Biochemist: Which surface of the target, a SAF domain-containing protein from Pseudonocardiaceae, does this 67-residue minibinder cover?

Target: MLATLAAVMALQPRPGPASDGVPVLVAARDLAPGHVLEPDDVARRTMPAELAPGGVLSEVDEATGRVLGTASRSGEPLTDVRLAGPAQTALTTGDPRHAAVPIRLADPDVADLLHPGRRVDIVTTATRSGNSSVLAEQAPVIAVRPTGDRHDQGRLIVVGLPEGLAPAVAAASLTQSVTVTLR

Starting binder: SHMAAFANLSLDELKDISVQYVEYMDRKIREARDVEGNPEKAAALREAKRENKRGFDELIAEKEAAQ

Structure prediction before any mutation:
């Protein structure tokens, strides 16, 4: 009698310190490249630490306001390399499939600080709920148009972007005010 | 393949950007070949340069024909 009860009690799992898993963010729905993430676009899940992808996001505020660099399926873990930014740029640095994207800068004086080879972050002011959106981080400047005769149309630059991100940035630059920030 | 984003640029802008693009890519190709010792990367960069330069040349020719 007592030995049987003790065996059952001994068979119950006794978790050690730490978690039964780690929190990860997943896409709450199918998401397109160039989409600015909102809290409703993500969901928290618990995942065994050994299965969690490297660079996975764990808190909603890490994703909110970030731009999705590649398409995601509902339920797919969101990692830093899937968002526009330095992690995606670093992963694709040296990839010959970079696309050249023209950007007209809203502030032409910023272009005076640029030269080919300079790394810039590409940002827009047009977001839902007023948040700025970083479209790309550490993008190399390929070309800077001289001041020239087009002062009233803004200054033209060309940047290099990973092929997966280029359509989203190009579309945003056609419909929104875009500028760059220096690092 | 992303040449649609360049379609609204002026002829002078396209010519200037095309020259700067070629200069930029030639530097990257030399760096890959001569500094990094990576001829496979240099060849891939050369292919990307060829594709984009063809796109610029086509747009420039279209705008010149329209003048």
């Amino acid at each position: 009698m007592l030995a049987t009860l003790a065996a059952v009690m001994a068979l119950q799992p006794r978790p050690g310190p730490a978690s039964d898993g780690v929190p990860v963010l997943v896409a709450a729905r199918d998401l397109a490249p160039g989409h600015v993430l909102e809290p409703d676009d993500v969901a928290r899940r618990t995942m065994p630490a050994e299965l969690a992808p490297g660079g996975v996001l764990s808190e909603v505020d890490e994703a909110t306001g970030r731009v999705l660099g590649t398409a995601s399926r509902s339920g797919e873990p969101l990692t830093d390399v899937r968002l526009a930014g330095p992690a995606q740029t670093a992963l694709t640095t040296g990839d010959p499939r970079h696309a050249a994207v023209p950007i007209r800068l809203a502030d032409p004086d910023v272009a005076d600080l640029l030269h080919p080879g300079r790394r810039v972050d590409i940002v827009t002011t047009a977001t839902r709920s007023g948040n700025s959106s970083v479209l790309a981080e550490q993008a190399p400047v390929i070309a800077v148009r001289p001041t020239g005769d087009r002062h009233d149309q803004g200054r033209l630059i060309v940047v290099g972007l990973p092929e997966g991100l280029a359509p989203a940035v190009a579309a945003a630059s056609l419909t929104q005010s875009v500028t760059v920030t220096l690092r | 393949s992303h040449m649609a984003a360049f379609a609204n640029l002026s002829l002078d802008e396209l010519k200037d950007i095309s020259v700067q693009y070629v200069e930029y890519m030639d530097r990257k190709i030399r760096e890959a070949r001569d500094v990094e010792g990576n001829p496979e990367k240099a060849a891939a960069l050369r292919e990307a340069k060829r594709e984009n330069k063809r796109g610029f040349d086509e747009l420039i020719a279209e705008k010149e024909a329209a003048q």

Structural biologist: It covers a largely nonpolar patch of strands, including Ala100, Val101, Pro102, Ile142, Leu156 and Val158, bordered by Arg104, Arg145 and the loop around Gly94. All structures and binding outcomes here are computed, not measured.

Biochemist: What does p.Glu13Tyr do in the binder's second helix?

Structural biologist: It is predicted to be severely damaging. Glu13 forms a salt bridge with target Arg104 and lies against Arg145 and Leu156. With tyrosine, the binder cannot be placed reliably, perhaps because the charge pairing is gone.

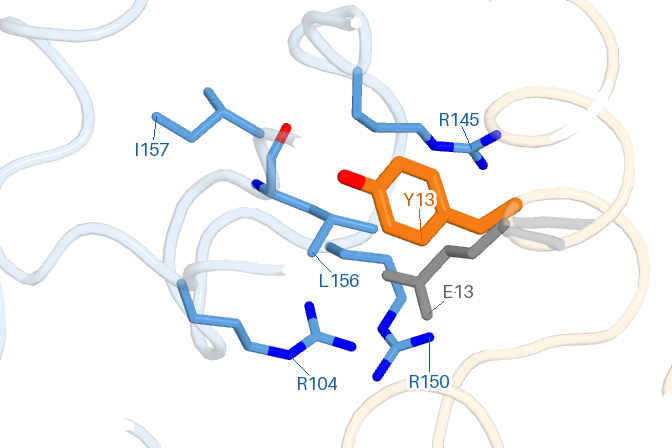
The p.Glu13Tyr variant is overlaid on the baseline pose near Arg104, Arg145 and Leu156, with the old side chain gray, the new orange and target residues blue. Only one of the repeated predictions is pictured each time, with dashes for its possible hydrogen bonds; the discussion ignores those that don't recur across predictions.

Biochemist: And p.Ala48His, in the third helix?

Structural biologist: Computed binding goes up, making this the baseline. Alanine has no consistent target contact, whereas histidine hydrogen-bonds to the backbone of target His98. That bond plausibly outweighs binder His2 losing contact with target Ala166 and Pro167.

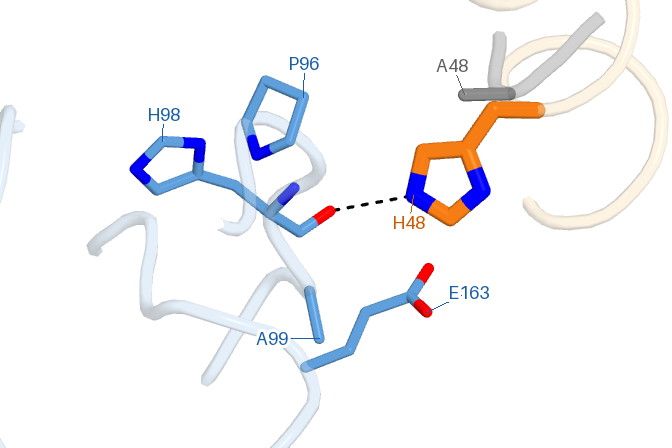
Target Pro96, His98 and Ala99 are shown with p.Ala48His.

Biochemist: What about p.Phe6Gly, in the first helix?

Structural biologist: That brings a large predicted loss. Phe6 rests on target Ala100, Val101, Pro102 and Val158. Glycine has no side chain to cover this nonpolar patch and can destabilize helices, either of which could explain why no dependable complex emerges.

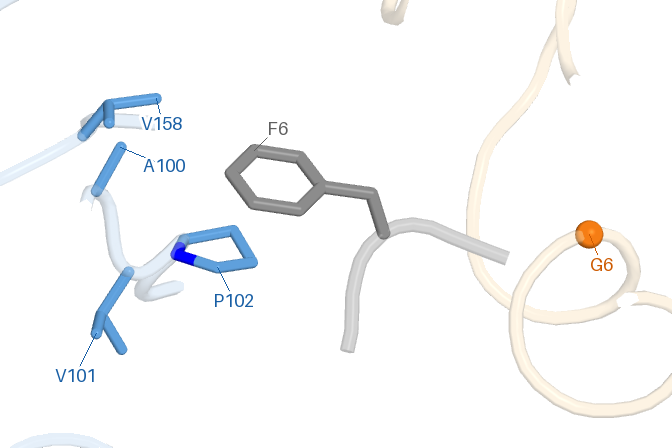
The p.Phe6Gly overlay shows target Ala100, Val101, Pro102 and Val158.

Biochemist: How does p.Leu9Phe fare, in the loop after that helix?

Structural biologist: Predicted binding is far weaker. Leu9 sits against target Leu156, but phenylalanine leaves the binding mode uncertain. Both are hydrophobic, so the rigid ring may simply fit poorly.

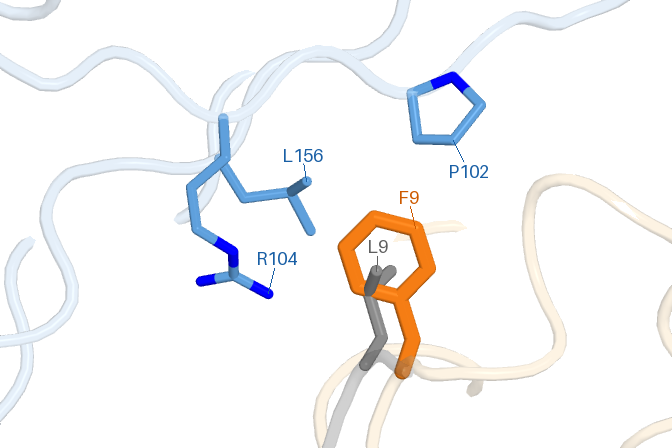
Target Pro102, Arg104 and Leu156 appear beside p.Leu9Phe.

Biochemist: What happens with p.Glu13Lys?

Structural biologist: It is expected to reduce affinity sharply, and no convincing placement emerges. The salt bridge partner of target Arg104 becomes a positive charge, which Arg104 and Arg145 probably repel.

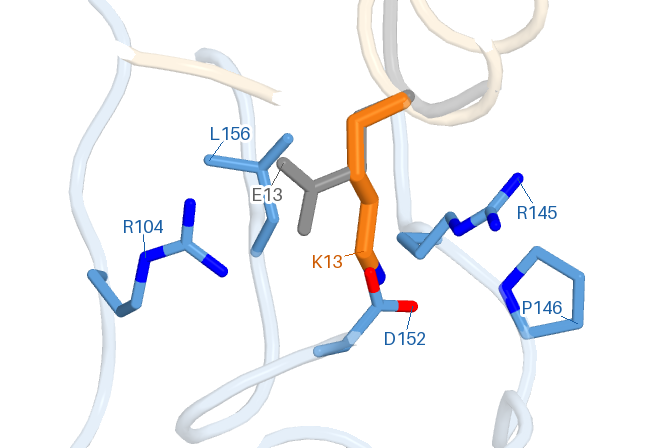
The p.Glu13Lys overlay includes target Arg104, Arg145 and Leu156.

Biochemist: And p.Ala5Asn, in the first helix?

Structural biologist: Computed binding drops steeply. Ala5 touches target Pro102, while the variant has no trustworthy pose. A polar amide may be costly to bury against that nonpolar ring.

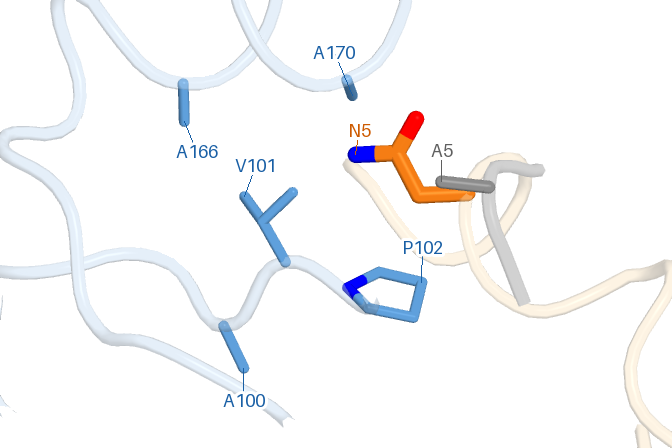
Target Val101, Pro102 and Ala170 accompany the p.Ala5Asn overlay.

Biochemist: What does p.Ala5Leu do there?

Structural biologist: It is predicted to be advantageous and joins His48 in the baseline. Leucine keeps target Pro102 and reaches Val101 and Ala170, while binder His2 regains target Pro167. Since asparagine is similar in size, leucine's nonpolar character is the likely difference.

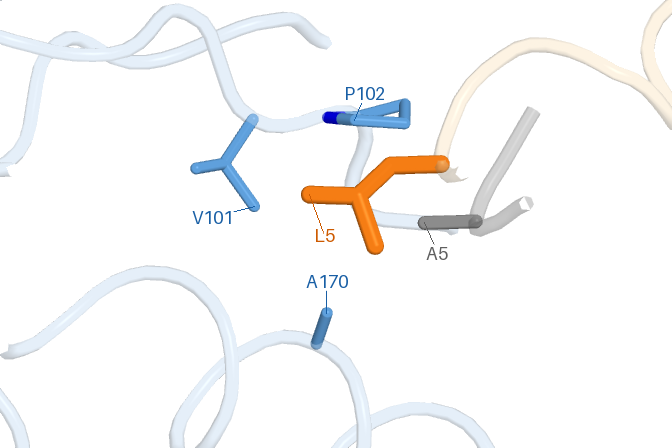
Target Val101, Pro102 and Ala170 are drawn with p.Ala5Leu.

Biochemist: Next door, what about p.Phe6Gln?

Structural biologist: Predicted binding is much weaker, with no reliable bound arrangement. Glutamine suits helices but cannot imitate a ring lying across target Ala100 to Pro102 and Val158. Together with glycine, it suggests that hydrophobic coverage matters here.

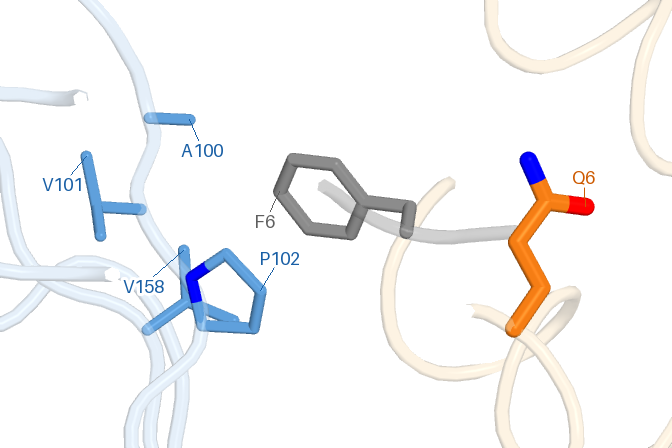
The p.Phe6Gln overlay shows target Ala100, Val101, Pro102 and Val158.

Biochemist: How about p.Ala44Met, in the third helix?

Structural biologist: It is predicted to be tolerated, without benefit, so Ala44 stays. Alanine already nestles against target Pro96, and the longer methionine only grazes it.

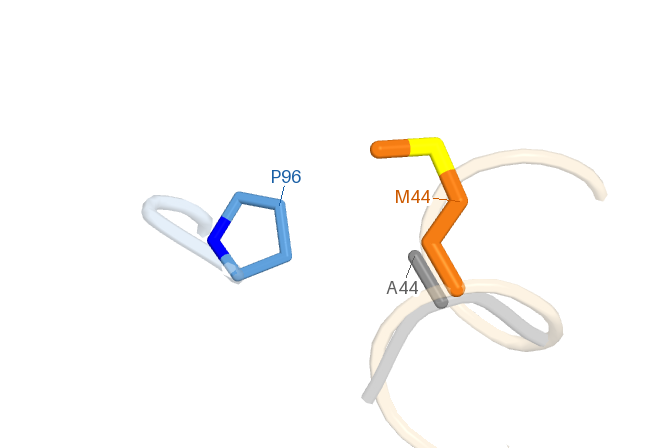
Target Pro96 appears with p.Ala44Met.

Biochemist: And p.Lys28Gln, in the second helix?

Structural biologist: That is a predicted gain, carried into the baseline. Lys28 places a positive charge near target Arg119. Neutral glutamine just brushes target Thr93 and Gly94, so relief from repulsion is the likely reason, although binder Lys41 also settles against Gly94.

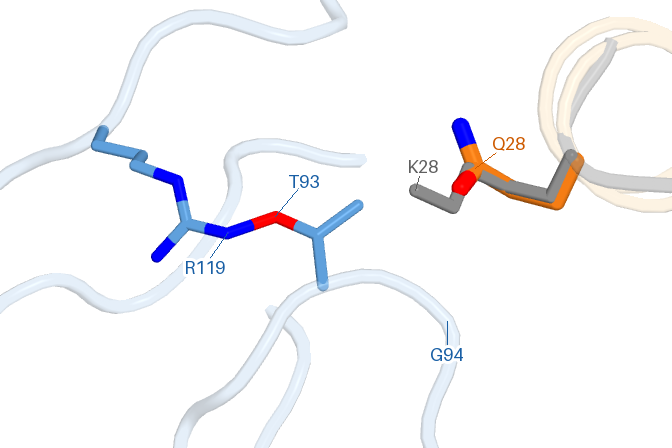
Target Thr93, Gly94 and Arg119 are shown around p.Lys28Gln.

Biochemist: What follows from p.Lys41Asn, in the third helix?

Structural biologist: Computed binding is about the same, and Lys41 remains. Asparagine trades target Gly94 for Pro96, and binder His48 picks up target Arg97, apparently an even exchange.

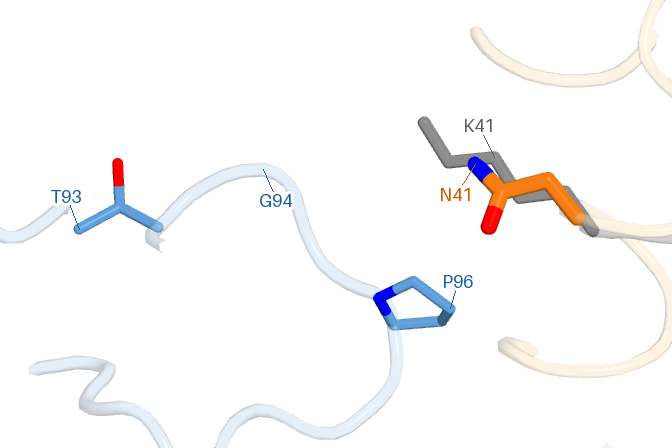
Target Thr93, Gly94 and Pro96 accompany p.Lys41Asn.

Biochemist: One turn along, what about p.Leu45Phe?

Structural biologist: Expected affinity is essentially unchanged, so the baseline keeps leucine. Leu45 now lies against target Gly94, and phenylalanine extends that to Asp95 and Pro96. Covering more of this loop seems to add little.

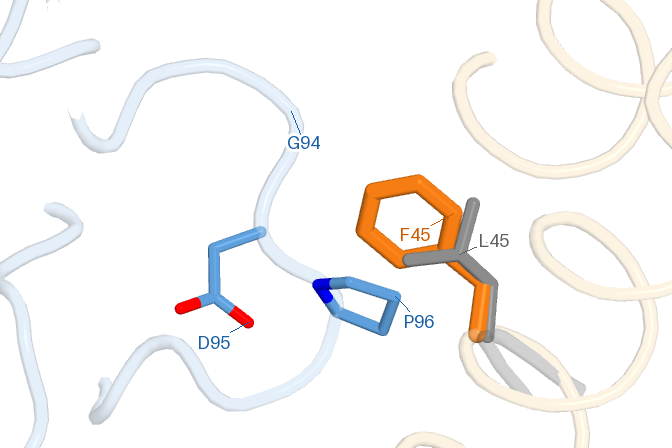
Target Gly94, Asp95 and Pro96 appear beside p.Leu45Phe.

Biochemist: How does p.Tyr21Ile fare, in the second helix?

Structural biologist: Computed binding goes down. Tyr21 spans target Ala100 and Ile142, whereas isoleucine holds only Ile142. The binder shifts, and its Leu5 loses target Val101, suggesting that the ring's reach helps seat the neighbouring helix too.

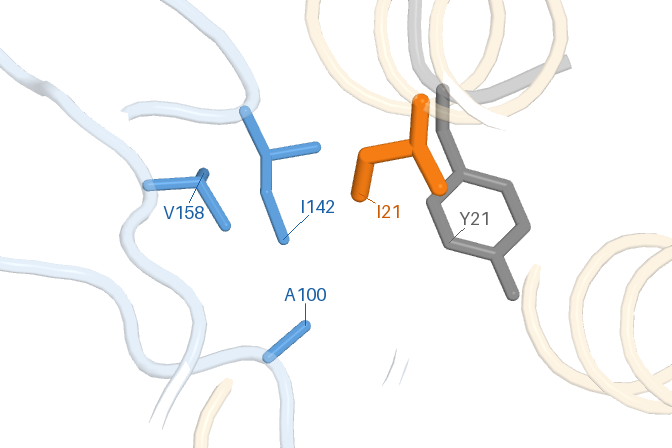
Target Ala100, Ile142 and Val158 are drawn with p.Tyr21Ile.

Biochemist: And p.Leu9Ala, back in the loop?

Structural biologist: It is predicted to be damaging. Leucine's packing against target Leu156 dwindles to glancing contact with Leu156 and Arg104, although binder Tyr24 gains target Pro140. Alanine seems too small where phenylalanine seems too bulky.

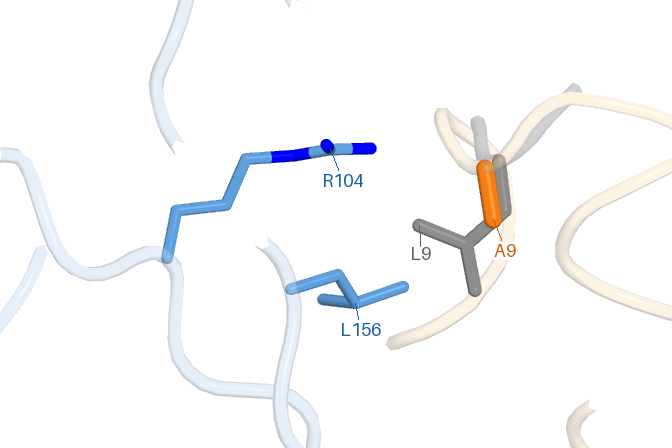
Target Arg104 and Leu156 are shown with p.Leu9Ala.

Biochemist: What does p.Glu13Gln do?

Structural biologist: The predicted loss is large, and the binder's position becomes uncertain. Glutamine nearly matches glutamate's shape but cannot form the salt bridge to target Arg104. Alongside tyrosine and lysine, this points to a need for negative charge.

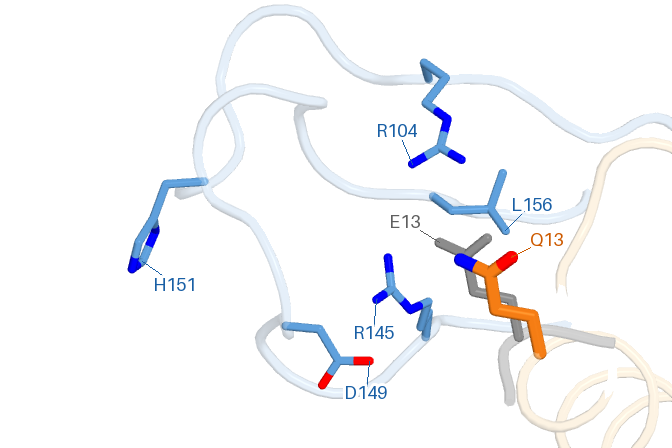
The p.Glu13Gln overlay includes target Arg104, Arg145 and Leu156.

Biochemist: What about p.Asn8Gly, in the loop?

Structural biologist: Predicted binding holds level, and Asn8 stays. Neither residue engages the target consistently, which probably explains the indifference.

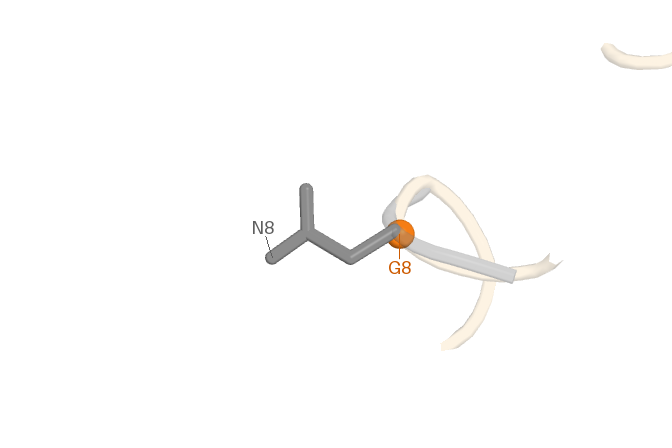
The p.Asn8Gly mutation is shown with no target residue near enough to draw.

Biochemist: And p.Tyr24Met, in the second helix?

Structural biologist: It is expected to reduce affinity greatly. Methionine keeps tyrosine's contact with target Ile142 and adds Pro86 and Thr92, but the binder moves. Its His2 leaves target Ala99 and Pro167 for Ala90, its Phe6 gains target Leu91, and target Pro102 passes from binder Leu5 to Leu9. The new contacts may reflect a poorer overall seating.

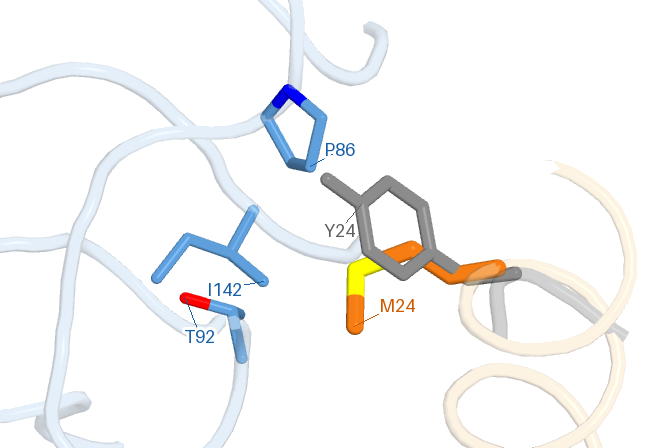
Target Pro86, Thr92 and Ile142 accompany p.Tyr24Met, with the old binder overlaid on the new pose.

Biochemist: How does p.Asp12Glu fare, early in that helix?

Structural biologist: It is predicted to be neutral and is not kept. Asp12 only skims target Arg145 in this baseline, while the longer glutamate forms a salt bridge with it, and binder His48 gains target Arg97. The contacts don't explain the lack of benefit.

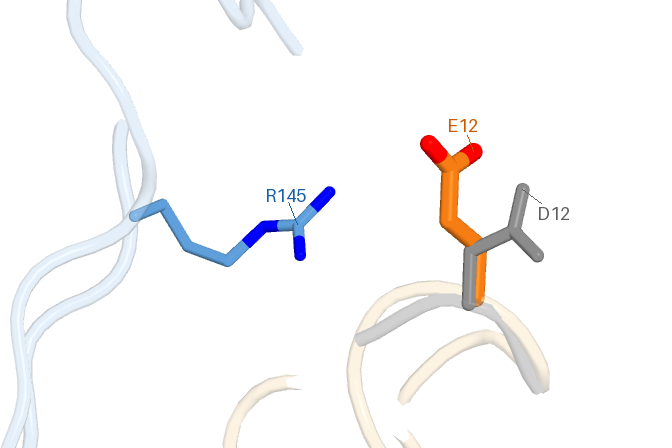
Target Arg145 is drawn beside p.Asp12Glu.

Biochemist: Which design comes out best overall?

Structural biologist: The p.Ala5Leu/p.Lys28Gln/p.Ala48His variant, with a confidently modelled interface and far stronger predicted binding than the start.

Its sequence: SHMALFANLSLDELKDISVQYVEYMDRQIREARDVEGNPEKAAALREHKRENKRGFDELIAEKEAAQ

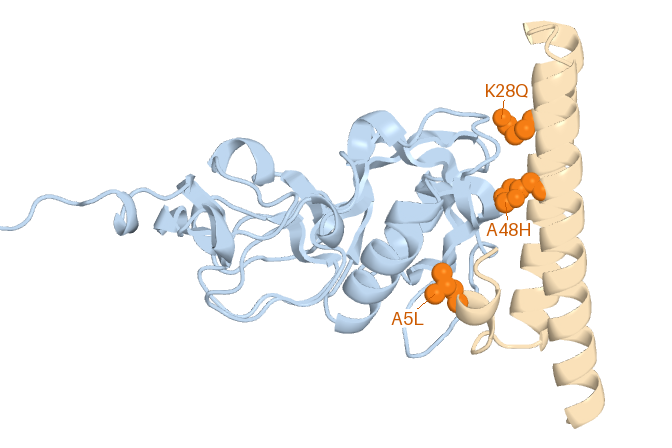
The final complex shows the target in pale blue and the binder in pale orange, with Leu5, Gln28 and His48 as orange spheres.

Biochemist: So what does this target want from a binder?

Structural biologist: The predictions favor well-fitted hydrophobic side chains over its strands: binder Leu5 and Phe6 around target Val101 and Pro102, a medium-sized Leu9 against Leu156, and aromatic Tyr21 and Tyr24 on Ile142. At the edges, they favor acidic Glu13 facing target Arg104, His48 bonding to the His98 backbone, and neutral Gln28 in place of a lysine near Arg119. Binder Asp16 pairs with Arg145, Ile17 covers Leu156 and Val158, and Gln20 bonds to the Val144 backbone, though no variant tests these.

Binder positions 8, 12, 41, 44 and 45 accept the substitutions tried without predicted gain. The predictions argue against removing the negative charge at 13, putting polar amides at 5 or 6, resizing Leu9, or giving up the rings at 6, 21 and 24.